# Designing a minibinder against ribosomal protein bL21m

An exposed strand on a protein surface poses a particular chemical problem. Its backbone can hydrogen bond to a partner strand, but water competes for those bonds, so the surrounding side chains must also fit in shape and charge. The site here combined such a strand with neighboring helices and loops on the large ribosomal subunit protein bL21m from Piptocephalidaceae. All structures and binding effects described here were computed, not measured.

Target sequence, possibly one domain of the protein: MSSSSSSLPADIQEAAQLLREQKNHYAVIEIMGRSFLVTKNDIVVVDHLRHAQVGDILEFDRIREIGSMDYTLYGKPVVDPRMVRVRATVIEEPKSSEIIKIKFKKRKNYHRRLRYRHHYTLLRISEVEMLPAN

Starting 76-residue minibinder: EEKLSEEEAREIFEEELEILEERYGKEFGELEFEYNEEEDYATAVVTSKDGKLRLYFLLYDKDGNPYVNIIRKRLQ

The two are predicted to dock like this:
Amino acid sequence: MSSSSSSLPADIQEAAQLLREQKNHYAVIEIMGRSFLVTKNDIVVVDHLRHAQVGDILEFDRIREIGSMDYTLYGKPVVDPRMVRVRATVIEEPKSSEIIKIKFKKRKNYHRRLRYRHHYTLLRISEVEMLPAN
Amino acid sequence: EEKLSEEEAREIFEEELEILEERYGKEFGELEFEYNEEEDYATAVVTSKDGKLRLYFLLYDKDGNPYVNIIRKRLQ
């Protein structure tokens, strides 16, 4: 009703509060079009994030789901960001060992060697939380 | 235009409920539907006929697109 700019409907707020009071929340987050099921302290490996550095704290804006033992909140396409917070810290930016690909083309007796390394970002999930209603 | 009508909101919830009935293998009762035109949202609450699940639906508009959030509560 009234000063609604900051509040969710009462039924939803109550259900969300009960979810928040449960232990051991998980979330399904979306990073660069891929979904990850995460809990606090999990390590997630993603393709290198160009604009992030080790030590950076990332807050995810696309949370598909957050849940607990008895309650689950799903979003289609995502959960209302006023209800959820998932954060991670960038801990490493490793590169894979050098990979050598050898391609052959049958009729040309063609031999081509490709050399590359995959570059990753490792994230440690620091927070998976339902946010309180005010 | 941008606003969802009451009828459209009810249809969205009914479609989502049908999907969830199949997923959970359960029949649900009547949606306790509420529509708030001024705040541009809709909600619904429904309980499975076996009394073991309750679903809370929220529909709101963001940038002209409908967003549905669903809380599932186990009652046992």

At the start, the binder's fourth strand paired with the target's backbone at Asp70, Thr72, Tyr74 and Lys76. Its second and third strands lay against target Pro9, Ile12 and Ala15, and binder Glu16 formed a salt bridge with target Lys76. Each variant was made from the best design so far, called the parent, and compared with it. All mutations were in the binder.

## Variant 1

It would seem that mutating leucine 59 to isoleucine and asparagine 69 to glutamine left predicted affinity higher. Position 59, in the third strand, had no steady target contact with either residue. In the fourth strand, the longer Gln69 kept the hydrogen bonds to the backbone of target Val78 and Asp80, while its packing shifted from target Leu73 and Val79 to Val79 and Asp80. Binder Tyr60 also went from resting against target Asp80 to hydrogen bonding with it. A better fit to this loop was plausible, though neither mutation was tested alone. Both were carried forward.

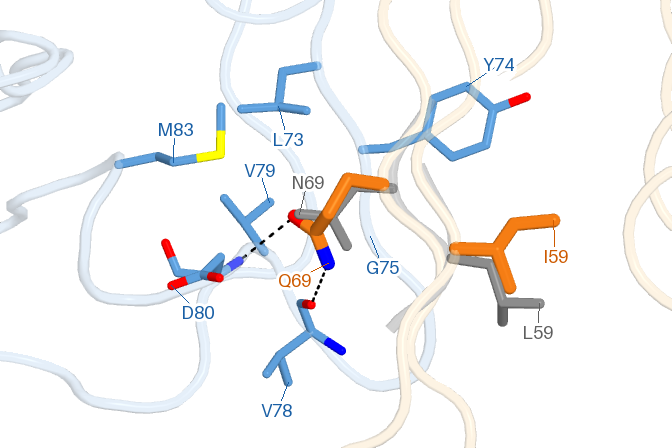
Asparagine 69 to glutamine and leucine 59 to isoleucine, with old side chains in gray, new ones in orange and target residues, including Val78, Val79 and Asp80, in blue. In every panel, a dashed line is a polar contact in that particular model; some don't hold up in repeat predictions, and the text doesn't count them.

## Variant 2

Lysine 73 to glutamate, in the fourth strand, greatly strengthened predicted binding. Lysine had only leaned against target Tyr71, whereas glutamate kept that packing and added a hydrogen bond. A carboxylate is a good acceptor for a tyrosine hydroxyl, which may explain the gain. Elsewhere, binder Arg23 no longer sat near the like charge of target Lys76. This variant became the parent.

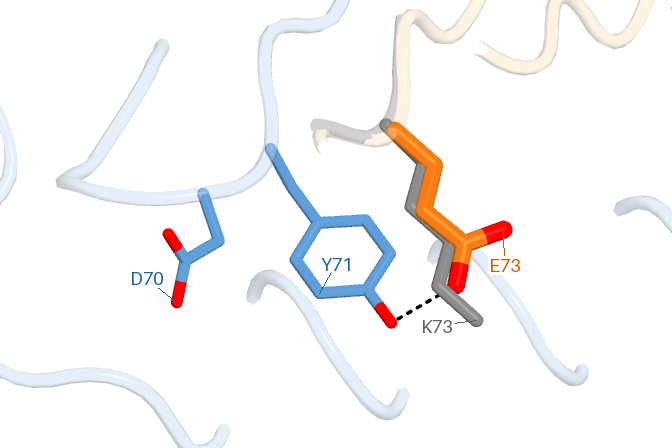
Lysine 73 to glutamate beside target Asp70 and Tyr71.

## Variant 3

Following mutation of tyrosine 24 to tryptophan and isoleucine 71 to valine, the binder was predicted to bind about as strongly as before. In the first helix, Trp24 traded a hydrogen bond to target Tyr74 for packing against it. In the fourth strand, the smaller Val71 still reached target Ala15 and Leu73 but lost Ala16. Either both mutations were tolerated or their effects offset each other, and the parent stayed.

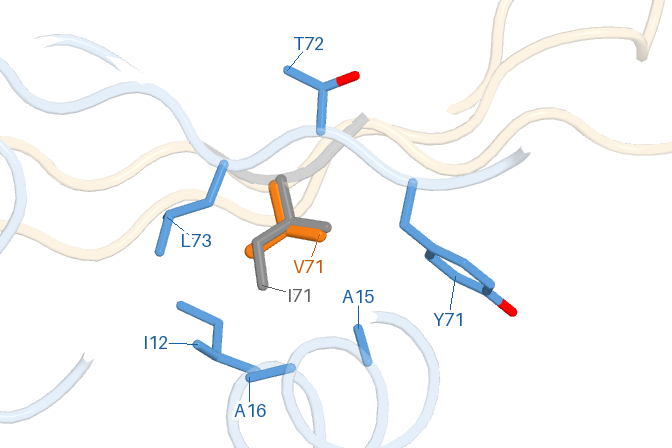
Isoleucine 71 to valine among target Ile12, Ala15, Ala16 and Leu73.

## Variant 4

The computed outcome of aspartate 40 to asparagine and aspartate 61 to glutamine was essentially no change in target engagement. These second- and third-strand positions made no steady target contact, charged or neutral. Binder Arg72 gained packing against target Tyr74 without evident benefit, and the pair was set aside.

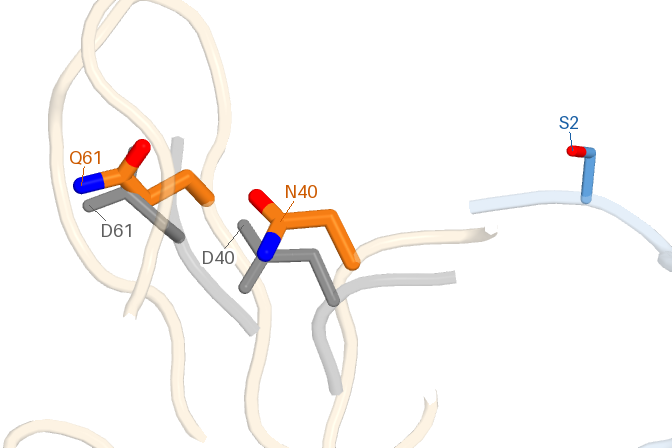
Aspartate 40 to asparagine and aspartate 61 to glutamine, with target Ser2.

## Variant 5

Carrying tyrosine 56 to glutamate and isoleucine 71 to arginine, the binder was predicted to bind far worse than the parent. No reliable bound structure emerged. In the parent, third-strand Tyr56 had covered target Asp11, Ile12 and Ala15, while Ile71 had nestled against target Ala15, Ala16 and Leu73. Burying charges on this mostly nonpolar patch would be costly, a likely reason for the loss. The variant was discarded.

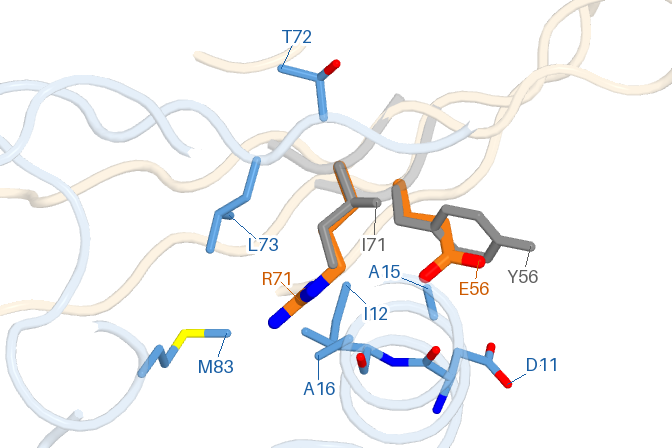
Isoleucine 71 to arginine and tyrosine 56 to glutamate, laid onto the parent's pose near target Asp11, Ile12, Ala15 and Leu73.

## Variant 6

Together, tyrosine 56 to glutamate, isoleucine 71 to valine and glutamate 73 to lysine appeared to leave predicted affinity lower. Glu56 only grazed target Asp11 and Ala15, and Val71 held target Ala15 alone. Lys73 packed against target Ala15 and Tyr71 but lacked the hydrogen bond. Binder Gln69 newly reached target Met83. Reversing the mutation from variant 2 probably hurt, and thinner nonpolar packing may have added to the cost. None of the three was kept.

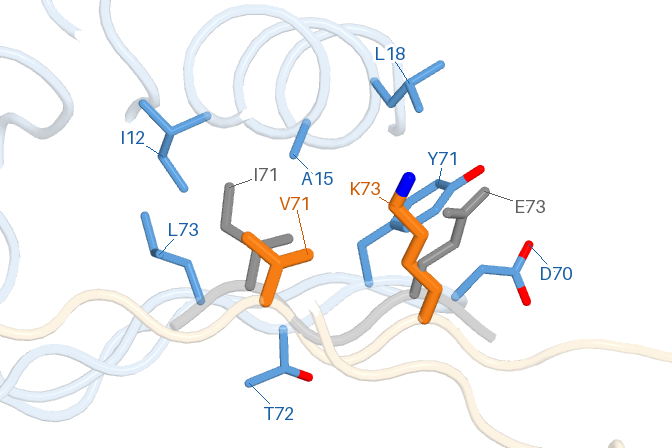
Isoleucine 71 to valine and glutamate 73 to lysine near target Ala15, Tyr71 and Leu73.

## Variant 7

Isoleucine 71 to valine, arginine 72 to glutamine and glutamate 73 to valine, all in the fourth strand, sharply weakened predicted binding. The model could not place this binder with confidence. The parent's Arg72 had paired with the backbone of target Thr72 and also hydrogen bonded to target Thr72 and Tyr74, while Glu73 had bonded to target Tyr71. Since Val71 had been tolerated in variant 3, suspicion fell on the two polar residues that were replaced. The parent stood.

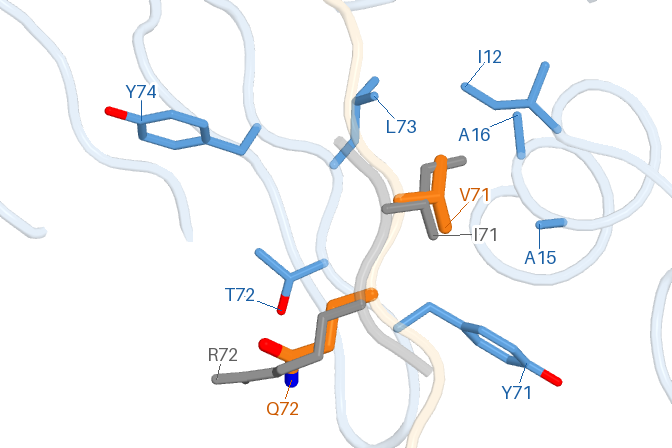
Isoleucine 71 to valine and arginine 72 to glutamine, with target Ala15, Thr72, Leu73 and Tyr74.

## Variant 8

After mutation of tyrosine 60 to glutamine, the binder was expected to bind more weakly. From the third strand, tyrosine had packed against target Met1 and hydrogen bonded to target Asp80. Glutamine did neither and merely brushed target Leu8. Although an amide can donate hydrogen bonds, it apparently could not replace a hydroxyl held out on a rigid ring. Tyrosine was retained.

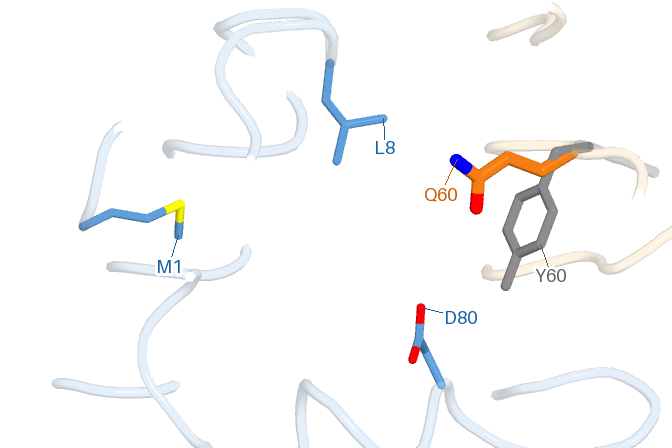
Tyrosine 60 to glutamine near target Met1, Leu8 and Asp80.

## Variant 9

For valine 46 to threonine, the predicted result was little or no change in binding. Threonine keeps valine's branched shape while adding a hydroxyl, and neither residue made steady target contact from this second-strand position. The parent was unchanged.

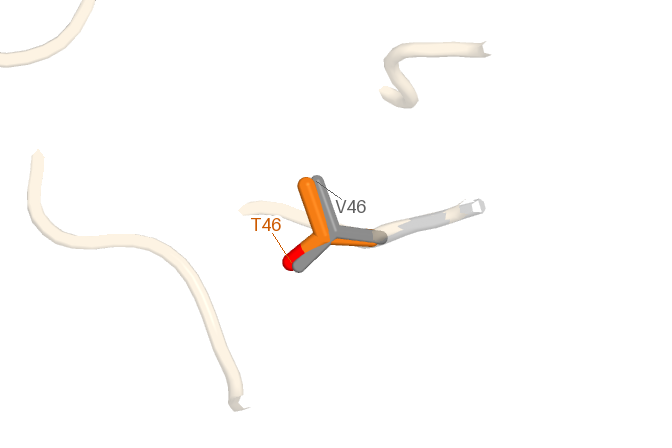
Valine 46 to threonine, with no target residue close enough to draw.

## Variant 10

With aspartate 61 mutated to asparagine, the binder was computed to bind much like the parent. The mutation removed a charge while preserving size, but position 61 again had no lasting contact with the target. It was not adopted.

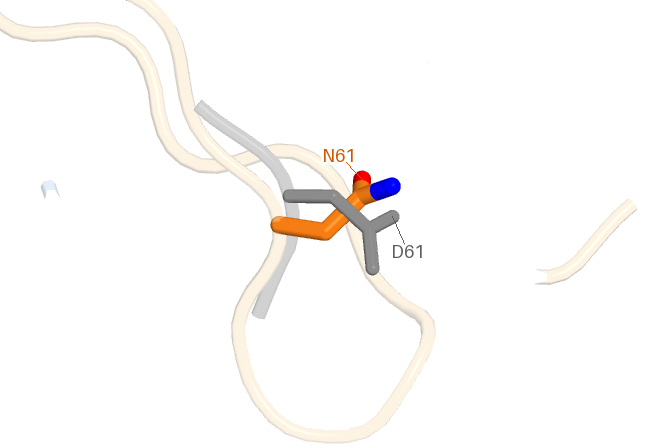
Aspartate 61 to asparagine, with no target residue in drawing range.

## Variant 11

It would seem that aspartate 40 to asparagine, threonine 43 to valine and aspartate 61 to glutamine left predicted affinity about where it was. Positions 40 and 61 still made no steady contact. In the second strand, Val43 kept threonine's packing against target Pro9 and extended it to Ile12. However, binder Glu32 came close to the like charge of target Asp11, perhaps offsetting any benefit. The parent remained.

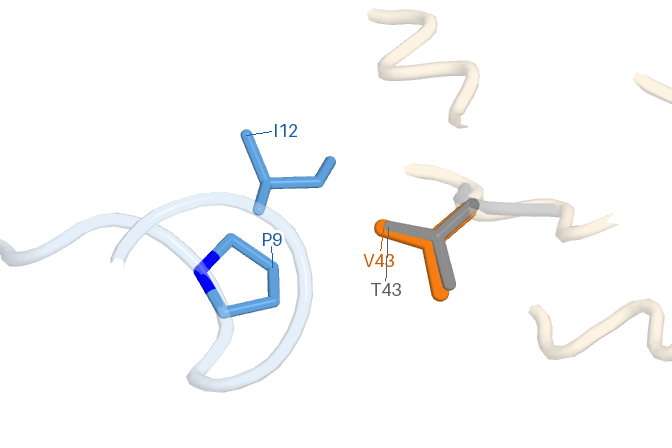
Threonine 43 to valine beside target Pro9 and Ile12.

## Variant 12

Tyrosine 60 to histidine, isoleucine 70 to histidine and arginine 74 to glutamine severely weakened predicted binding. No dependable complex was obtained. In the parent, Tyr60 had bonded to target Asp80, while fourth-strand Ile70 and Arg74 had paired with and packed against target Tyr74 and Asp70, respectively. Side chains can influence how well a strand holds its pairing geometry, but the cost could not be divided among these mutations. All were dropped.

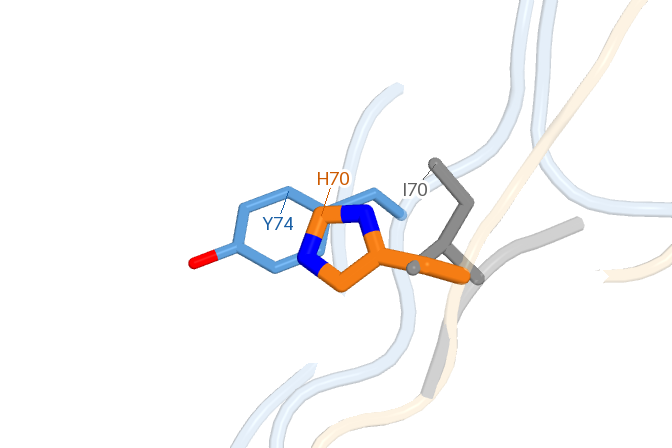
Isoleucine 70 to histidine, laid onto the parent's pose beside target Tyr74.

## Variant 13

Following tyrosine 60 to valine and arginine 74 to isoleucine, the binder was modelled as binding much more weakly. Val60 lost the contact with target Met1 and the hydrogen bond to target Asp80, only skimming Asp80 and Arg82. Ile74 preserved both backbone pairing and packing with target Asp70. Removing a positive charge beside that aspartate may have mattered, although the contacts did not establish this. The variant was rejected.

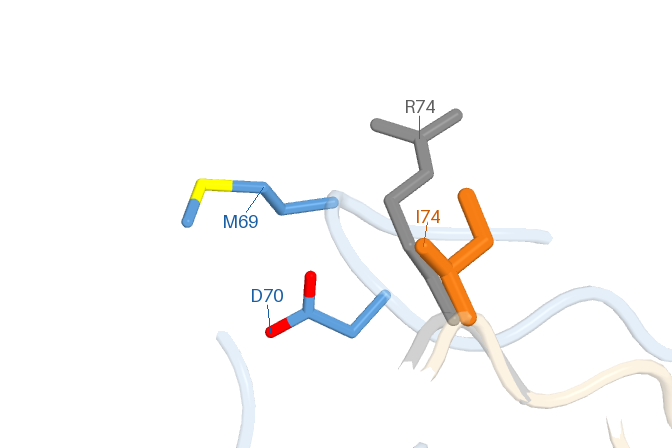
Arginine 74 to isoleucine next to target Met69 and Asp70.

## Variant 14

The predicted outcome of tyrosine 60 to isoleucine was a loss in target engagement. Isoleucine, shorter and without a hydroxyl, made no steady target contact. Together with variant 8, this suggested that the position needed both reach and a hydrogen bond donor for target Asp80. Tyrosine again stayed.

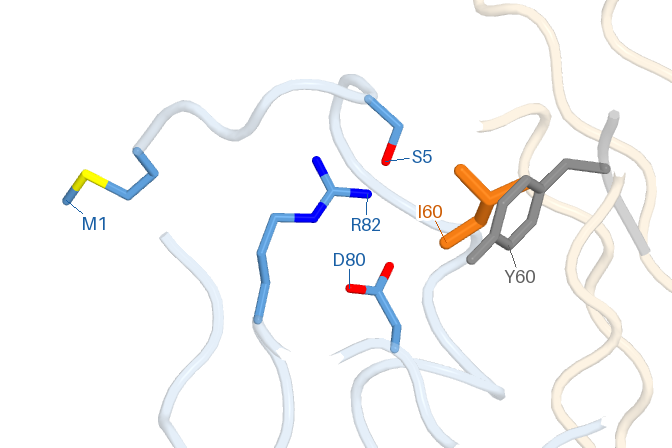
Tyrosine 60 to isoleucine, with target Met1, Ser5, Asp80 and Arg82.

## Variant 15

Carrying glutamate 39 to phenylalanine, the binder was expected to bind about as well as the parent. Neither residue in this loop steadily touched the target, but nearby contacts were rearranged. Binder Tyr41 and Thr43 released target Pro9, and binder Tyr56 took it up. Binder Arg54 packed against target Leu8 and hydrogen bonded to the backbone of target Pro9. The exchange seemed roughly even, and the mutation was left behind.

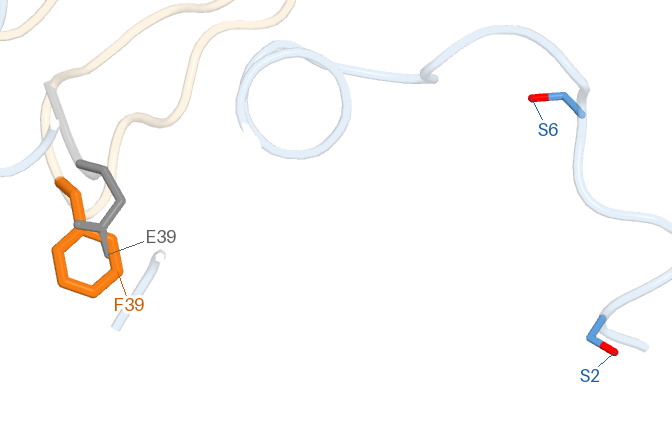
Glutamate 39 to phenylalanine, with target Ser2 and Ser6.

## Variant 16

In combination, threonine 43 to lysine, valine 46 to threonine and aspartate 61 to glutamine appeared to leave predicted affinity higher. Where threonine had rested against target Pro9, the long, positive Lys43 packed against target Asp11, formed a salt bridge with it and hydrogen bonded to target Gln13. Positions 46 and 61 still lacked steady contacts. Binder Tyr41, Arg54 and Tyr56 shifted as in variant 15, where that had brought no gain. Thr46 and Gln61 had also appeared in neutral variants, so Lys43 was the likeliest contributor, though it was never tested alone. All three mutations entered the new parent.

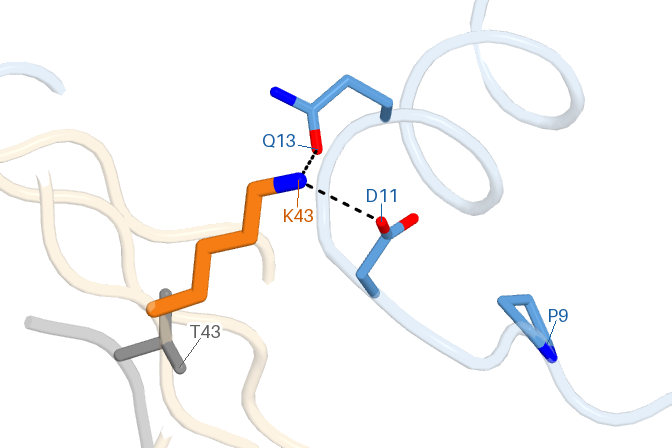
Threonine 43 to lysine near target Pro9, Asp11 and Gln13.

## Variant 17

Leucine 58 to isoleucine, in the third strand, left predicted binding essentially as it was. Both isomers packed against target Ile12, suggesting that either branching pattern suited this nonpolar contact. Binder Lys62 and Tyr67 gained packing against target Asp80 to no clear advantage. Leucine was kept.

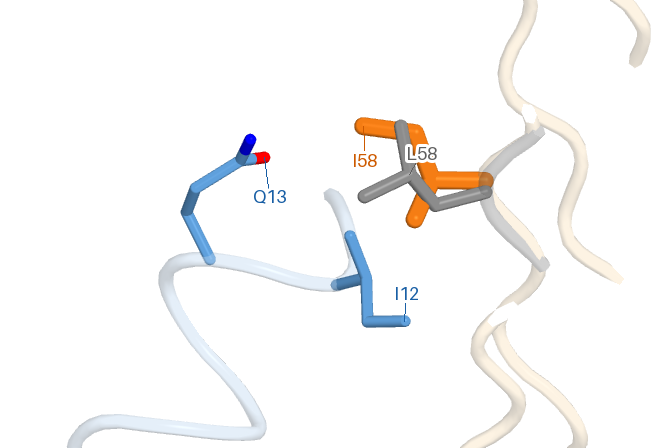
Leucine 58 to isoleucine beside target Ile12 and Gln13.

## Variant 18

After leucine 75 to glutamine, the binder was predicted to bind about as strongly as before. Both side chains made only glancing contact with target Leu8 from the binder's terminal loop, probably too little for polarity to matter. The parent stayed in place.

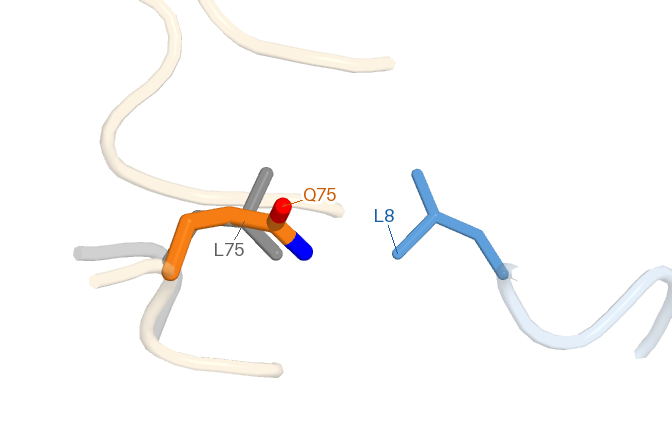
Leucine 75 to glutamine near target Leu8.

## The final design

The best design was variant 16, which carried Lys43, Thr46, Ile59, Gln61, Gln69 and Glu73. It was predicted to bind far better than the starting design, and its interface was modelled with confidence.

Final sequence: EEKLSEEEAREIFEEELEILEERYGKEFGELEFEYNEEEDYAKAVTTSKDGKLRLYFLIYQKDGNPYVQIIRERLQ

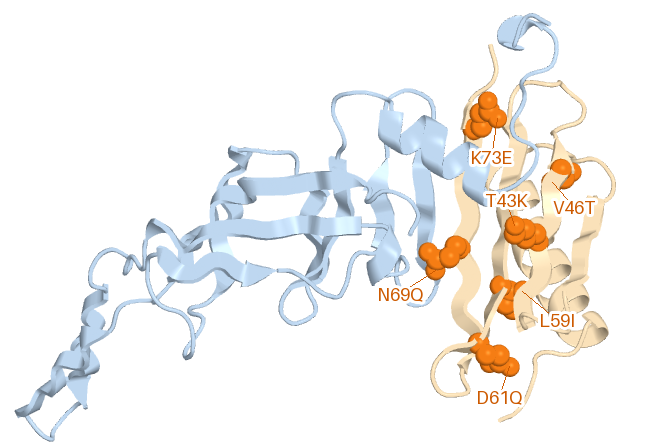
The final complex, with the target in pale blue, the binder in pale orange and side chains that differ from the start as orange spheres.

## What this target wants from a binder

The predictions favored a binder whose fourth strand paired with the target through Val68, Ile70, Arg72 and Arg74, with nonpolar packing alongside. Binder Tyr56, Leu58 and Ile71 covered the patch formed by target Ile12, Ala15, Ala16 and Leu73. Modest aliphatic swaps were tolerated at positions 58 and 71.

Around this core, the models favored polar side chains able to reach specific partners. Single mutations gave the clearest support to binder Glu73, an acceptor for target Tyr71, and binder Tyr60, a long aromatic donor for target Asp80. Support from combined mutations was less direct for binder Lys43 at target Asp11 and Gln13, and for binder Gln69 at the backbone of target Val78 and Asp80. Binder Glu16 still formed its salt bridge with target Lys76 in the final design.

The predictions argued against shortening Tyr60, returning lysine to position 73, or placing charges at positions 56 and 71. Replacing Arg72 or Arg74 also looked risky, though this was only tried alongside other mutations. The substitutions tried at binder positions 39, 40, 46, 61 and 75, which had little or no target contact, showed no predicted benefit of their own.